# Mutations in a minibinder against a DUF1569 protein

The target was a DUF1569 domain-containing protein from Bacteroidota.

Target sequence: MAAFIEFPGPIVFEKVEQLKEDTPALWGTMTAQHMLEHLLLPLEFSRGLFEVPLVSPIDKVEKIKRIMLLSDAPLKRDFPAPFLSPGLQPLKFGSLNESKLALFTEIETFLSFWKENPSSIFTHPIFGPLNEKEWYVFHSKHFTHHLSQFGLV

Starting binder: QASLVEAIFFVLSDFLSVDEIEEMIDNGSETIEVQREGVLRSSPGDDRREFEREYRRLYREFQKTKGPERFRALLKLLLLILEFRRRIRRRRRR

Folding the sequences together gives this model.
Amino acid sequence: MAAFIEFPGPIVFEKVEQLKEDTPALWGTMTAQHMLEHLLLPLEFSRGLFEVPLVSPIDKVEKIKRIMLLSDAPLKRDFPAPFLSPGLQPLKFGSLNESKLALFTEIETFLSFWKENPSSIFTHPIFGPLNEKEWYVFHSKHFTHHLSQFGLV
Amino acid sequence: QASLVEAIFFVLSDFLSVDEIEEMIDNGSETIEVQREGVLRSSPGDDRREFEREYRRLYREFQKTKGPERFRALLKLLLLILEFRRRIRRRRRR
């Protein structure tokens, strides 16, 4: 298993640009465009655009963060999306290229936010309160997971 | 829109197995009443009445659903609690 890609390093941009509308997922039911739009939501709440609830048990959240996020373990892929959702979310953009532009714009907005507000803390629903370094680790793992889902890393 | 609950649900599906979802439902059902009590204690009259009405409605939904729908119902309760905690914080900051 390879190391996680650098977020938001050049590999993220190169691999997203390689994506085609018909690039198949190696697992799950997402299309290429659904996957890009799925990555947008955590970029938004990791800069405080809105709050999300903590779902993990309060007395276990620090252990969960240490074991799942701050370790070398990759994110799990053995849980099929259809069980958790009856279908894919409606697409927000009219084309894959519009979604690529939206994703790149959101990454830049995330970077700009943290440059101006480096002491911020925002809640991840599973991992609890995360600081800047921990959010970068999260996005590194999350982008690696979904790019590998589409055979790009 | 109802899309926030679904969007959070999709994000959680990246990380959680079926068994972990069930554990979170069980933990939520054990702790949600304590969280409700905290909101009620700190909420003034109109907010308190609104919260009680909405909490009761959503809690009935949670009681009668299973599996993924039960988890969606839990998320709705947690988002309601989060909204009223925001109102409490805003009042304290003036």

All structures were modelled, and their effects on binding are predictions that no experiment has tested.

## I8M, D14N and R72M

With I8M, D14N and R72M, predicted affinity fell sharply. The variant could not be placed reliably on the target. In the template, the starting binder, I8 had rested on target V52, R72 had grazed the surface, and D14 had hydrogen-bonded to target H38, H142 and H146. Replacing a carboxylate with a neutral amide may have upset this histidine cluster, although D14N was not tested alone.

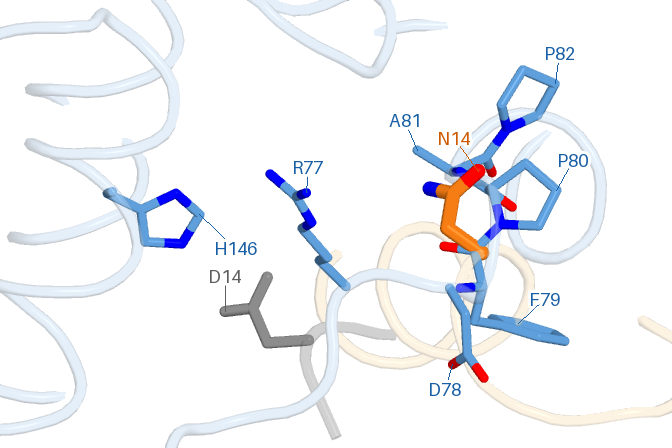
D14N laid onto the earlier pose near target F79, P80 and H146, with the old side chain gray, the new one orange and target residues blue. Dashes in these pictures mark polar contacts in a single prediction; a bond that most other predictions lack is treated as absent in the text.

## I8F, F9L and L75M

Combining I8F, F9L and L75M was predicted to destabilize the complex severely. Again no dependable pose emerged. On the template's first helix, I8 had met target V52 and F9 had met target L84, while binder L75 only brushed target V55. All the replacements were hydrophobic, so shape may have mattered more than polarity.

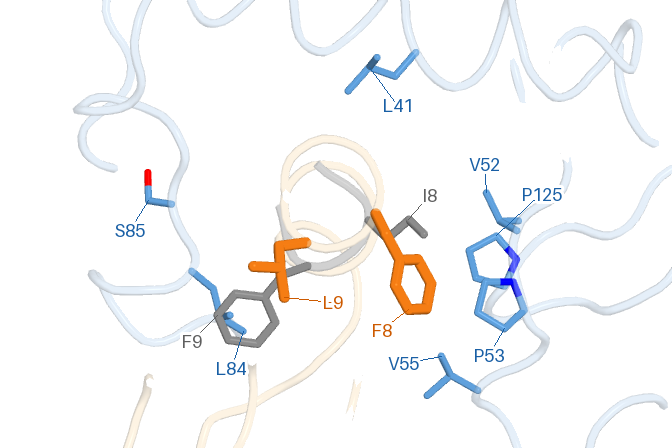
I8F and F9L with target V52, P53 and L84.

## F9L, R72I and L78F

The modelled interaction got much weaker with F9L, R72I and L78F. Binder F78, on the fourth helix, reached target V55 as well as P53, but the smaller L9 scarcely met target L84 and I72 made no lasting contact. Binder V18 also left target F83. Looser packing on the target's F83–L84 loop may have outweighed the gain.

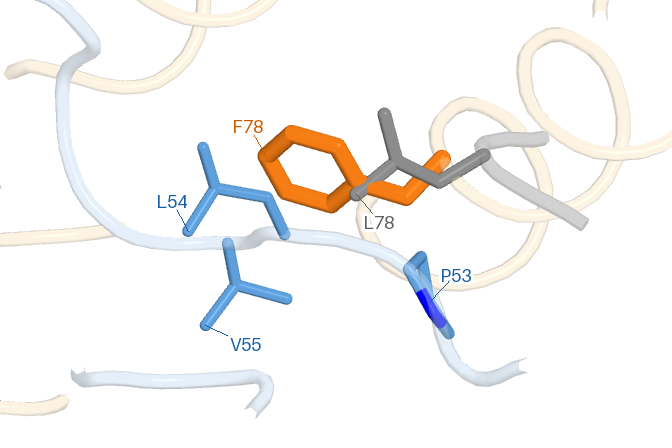
L78F beside target P53, L54 and V55.

## L12I, F15L and L78V

L12I, F15L and L78V brought a large decrease in predicted affinity. The binding mode became uncertain. In the template, F15 had lain against target L75, I126, F127 and F138, L12 against target P125 and I126, and L78 against target P53. Smaller or differently branched side chains plausibly filled these hydrophobic sites less well.

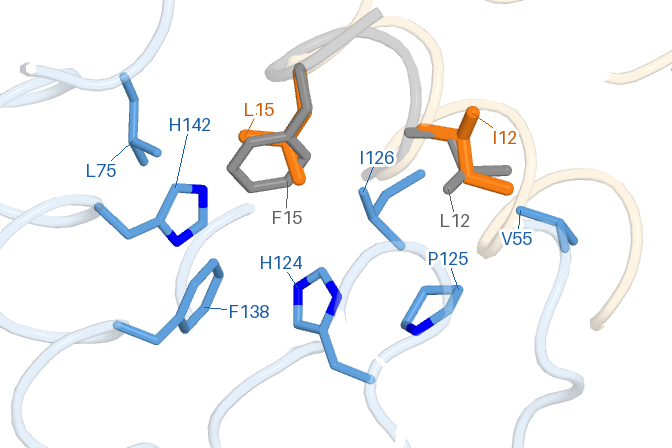
F15L and L12I among target L75, P125, I126 and F138.

## L12G and P68F

The pair L12G and P68F was expected to reduce affinity greatly. Glycine left no side chain to cover target P125 and I126, and F68 did not keep the proline's contact with target F83. The binder shifted, separating its F15, V18 and I21 from target I126, F83 and L84, respectively. The disruption thus spread well beyond the mutated sites.

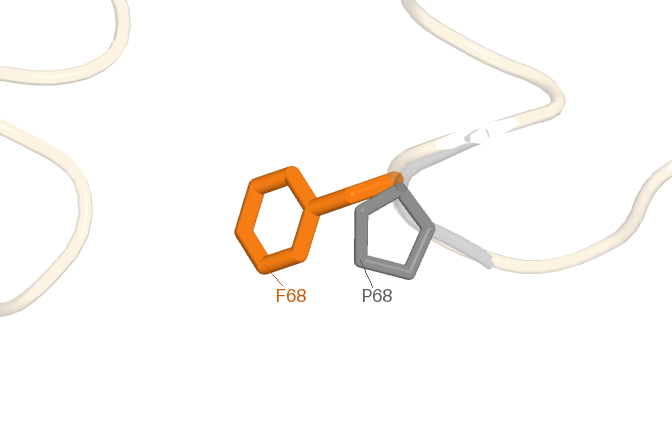
P68F with the old binder laid onto the new pose and no target residue close enough to be drawn.

## M24Q and R86E

Predicted affinity dropped steeply with M24Q and R86E. On the binder's second helix, Q24 kept the methionine's contact with target V55 but lost S56. On the fourth, E86 put a negative charge beside target E51, where arginine had packed. Charge repulsion and poorer nonpolar packing were both plausible causes.

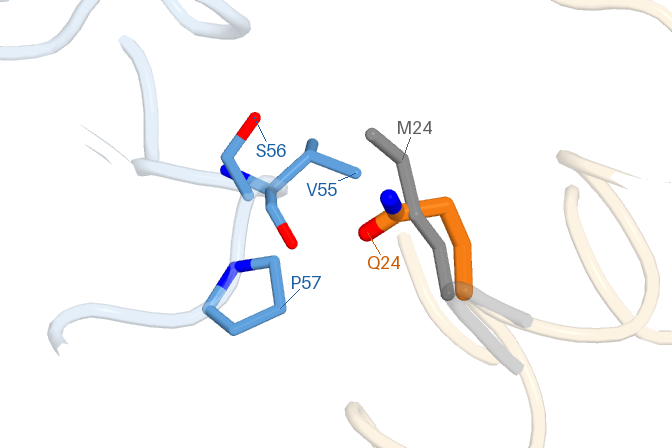
M24Q next to target V55, S56 and P57.

## V11L, V18P and M24F

The modelled interaction got stronger with V11L, V18P and M24F. Binder V11 had touched only target P42, whereas the longer leucine also reached H38, L41 and F45. The ring of F24 extended the methionine's footprint from target V55 and S56 to P57 and I64, and P18 stayed on target F83. Fuller hydrophobic packing probably helped, though no mutation could be credited individually. This variant became the template.

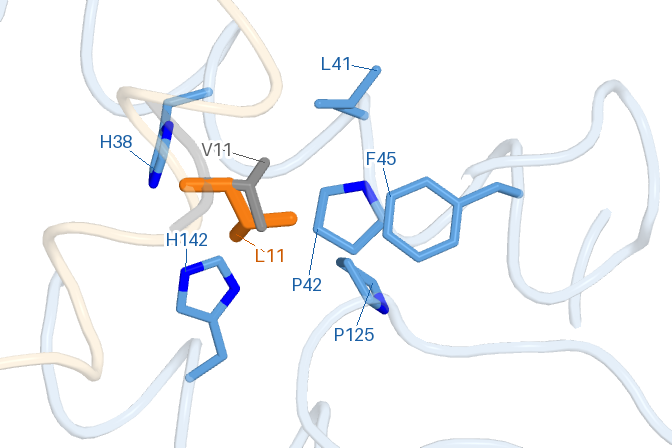
V11L among target H38, L41, P42 and F45.

## I8L and F10Q

Adding I8L and F10Q increased predicted affinity. Binder L8 remained on target V52. Q10 kept the phenylalanine's contacts with target M30 and H38, and exchanged L84 and L88 for P86. Elsewhere, binder S13 met target L84 and binder L75 settled on V55, while F15 lost target F127. These exchanges did not clearly explain the gain, but position 10 evidently did not require a ring. Both mutations were carried forward.

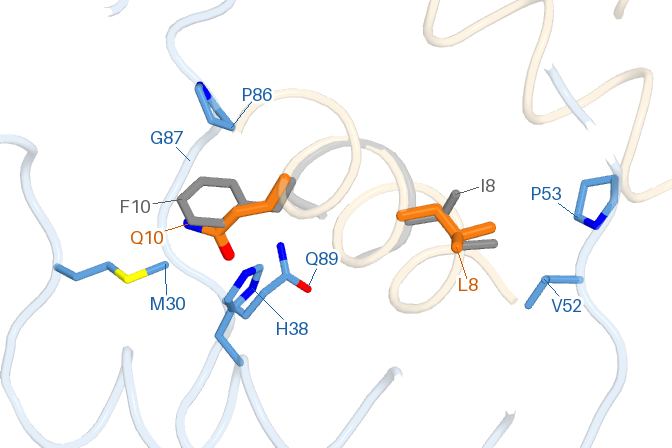
F10Q and I8L with target M30, H38, V52 and P86.

## Q1N and A7G

Q1N with A7G was predicted to stabilize the complex. Residue 1 made no steady contact before or after, and G7, like the alanine, only skimmed target L41 and Q89, now also grazing H38. Nearby, binder S3 gained hydrogen bonds to target Q89, and E6 bonded to the backbone of target G87. Removing a methyl group may have let the first helix sit closer to this loop. The template now included both mutations.

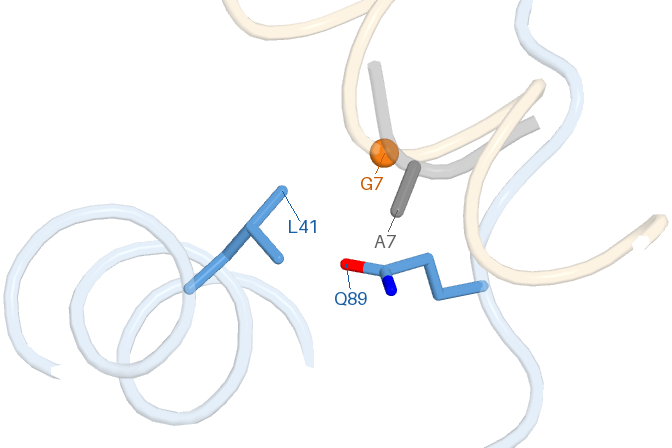
A7G near target L41 and Q89.

## F9L and F71W

Predicted affinity decreased with F9L and F71W. Position 9 touched the target only lightly with either side chain. Binder F71 had rested on target V55, but the bulkier tryptophan lay on L84 instead. Binder L75 and L78 also lost V55, and L12 lost target P125, suggesting that the surrounding hydrophobic cluster had loosened.

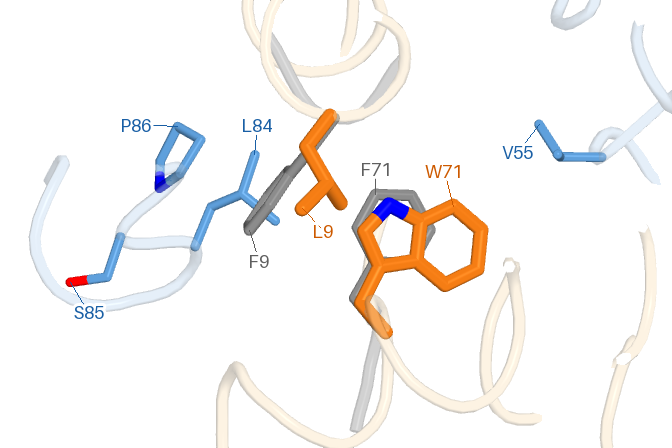
F9L and F71W with target V55, L84, S85 and P86.

## E6L and L11E

E6L and L11E weakened the modelled interaction. Binder L6 could not reproduce the glutamate's hydrogen bond to the target G87 backbone. E11 bonded to target H124 but gave up the leucine's packing against H38, F45, P125, F138 and H142. The new bond probably did not repay the cost of placing a charge in this largely nonpolar pocket.

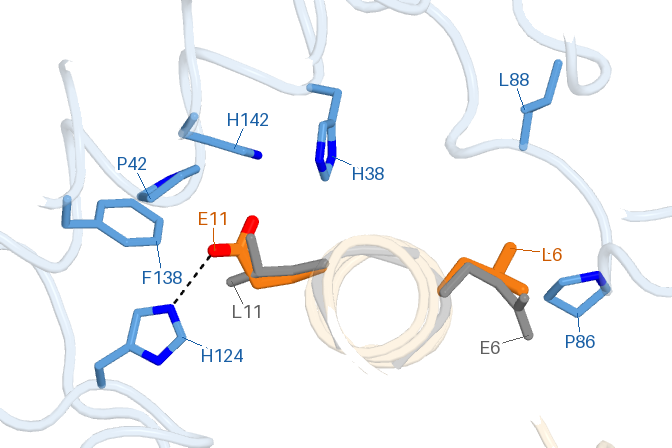
L11E and E6L with target H38, L88, H124, F138 and H142.

## P18I and F71Y

The variant carrying P18I and F71Y was expected to reduce affinity. Binder I18 lost the proline's contact with target F83, and Y71 made no steady contact. As with tryptophan at 71, binder L12 left target P125 and binder L75 left V55. This recurrence suggested that phenylalanine fitted better than either larger, more polar aromatic.

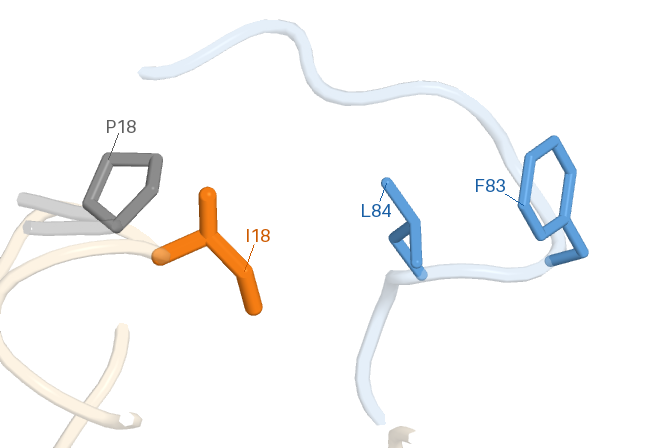
P18I beside target F83 and L84.

## L11M and L16E

With L11M and L16E, the modelled interaction got far weaker. The binder adopted a different pose, in which M11 had left the leucine's pocket for target M68. Binder L16, in the loop after the first helix, had covered target M68 and I126, whereas E16 formed a salt bridge with target K60. That bridge apparently could not replace the lost hydrophobic anchoring.

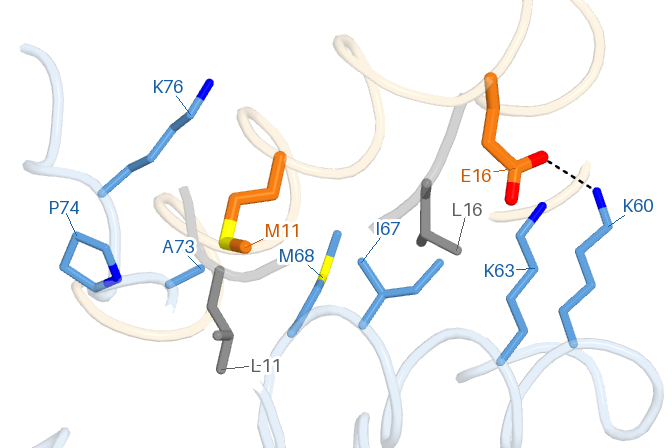
L11M and L16E with the old binder laid onto the new pose, near target K60, I67 and M68.

## S17D and F24M

S17D and F24M left predicted affinity essentially unchanged. Binder S17 had made no steady contact, but D17 formed a salt bridge with target K76 and leaned on F79. M24 retained target V55 and S56 while giving up P57 and I64. The gains and losses may have cancelled, and the template was kept.

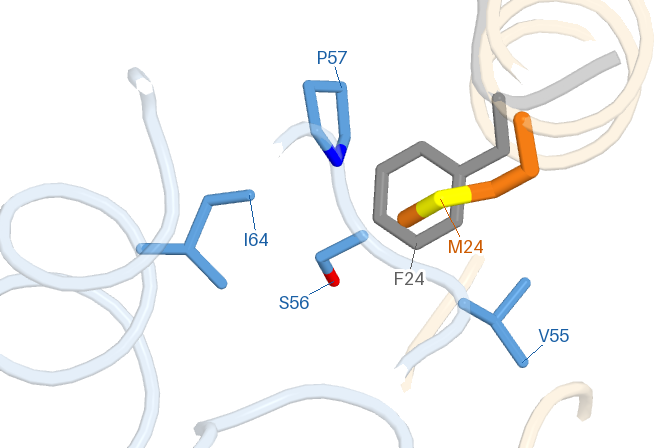
F24M with target V55, S56, P57 and I64.

## S17Y and F24Q

Predicted affinity fell markedly with S17Y and F24Q. No trustworthy pose remained to explain why. Tyrosine added bulk to a binder loop, and glutamine replaced the ring that had spanned target V55, S56, P57 and I64. Both variants containing Q24 fared badly, consistent with a nonpolar preference there, although each carried another mutation.

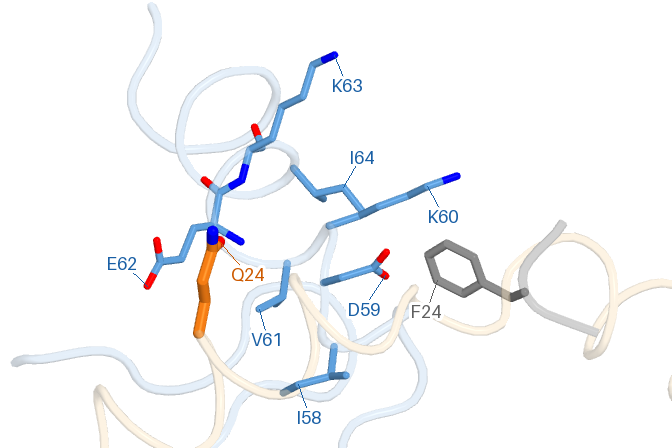
F24Q laid onto the earlier pose near target I58, K60 and I64.

## The final design and the target's preferences

The best design carried Q1N, A7G, I8L, F10Q, V11L, V18P and M24F. Its predicted affinity was far higher than the starting binder's, and its interface was modelled with confidence.

Final binder: NASLVEGLFQLLSDFLSPDEIEEFIDNGSETIEVQREGVLRSSPGDDRREFEREYRRLYREFQKTKGPERFRALLKLLLLILEFRRRIRRRRRR

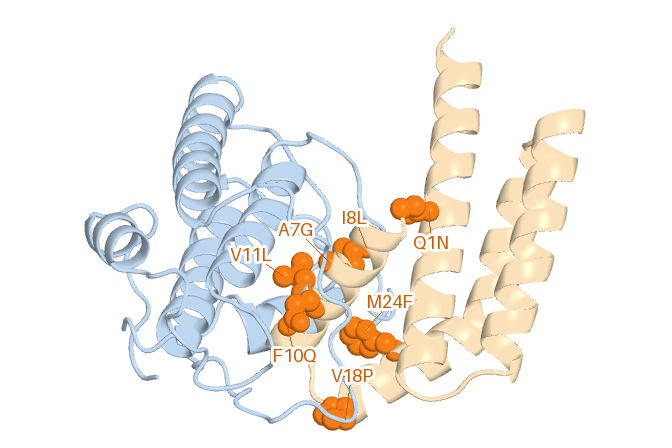
The final complex, with the target pale blue, the binder pale orange and side chains that differ from the start as orange spheres.

The predictions favored a hydrophobic core, with binder L11 against target H38, F45 and F138, and binder L12, F15 and L16 around target I126. Alongside it, binder D14 offered a carboxylate to target H38, H142 and H146. The target's V52–P57 stretch was best covered by binder L8, F24, F71 and leucines 75, 78, 79 and 82, with methionine at 24 tolerated alongside D17. Binder P18 and I21 supplied nonpolar partners for target F83 and L84.

At the edges, the models favored glycine at binder position 7, hydrogen bonds from S3 and E6 to target Q89 and G87, an acidic E23 facing target K60, and arginines 86 and 89 facing target E51. They argued against acids at binder positions 11, 16 and 86, glutamine at 24, larger aromatics at 71, replacing D14, and shrinking F9, L12 or F15. Because mutations were always combined, each single-position preference remained an inference.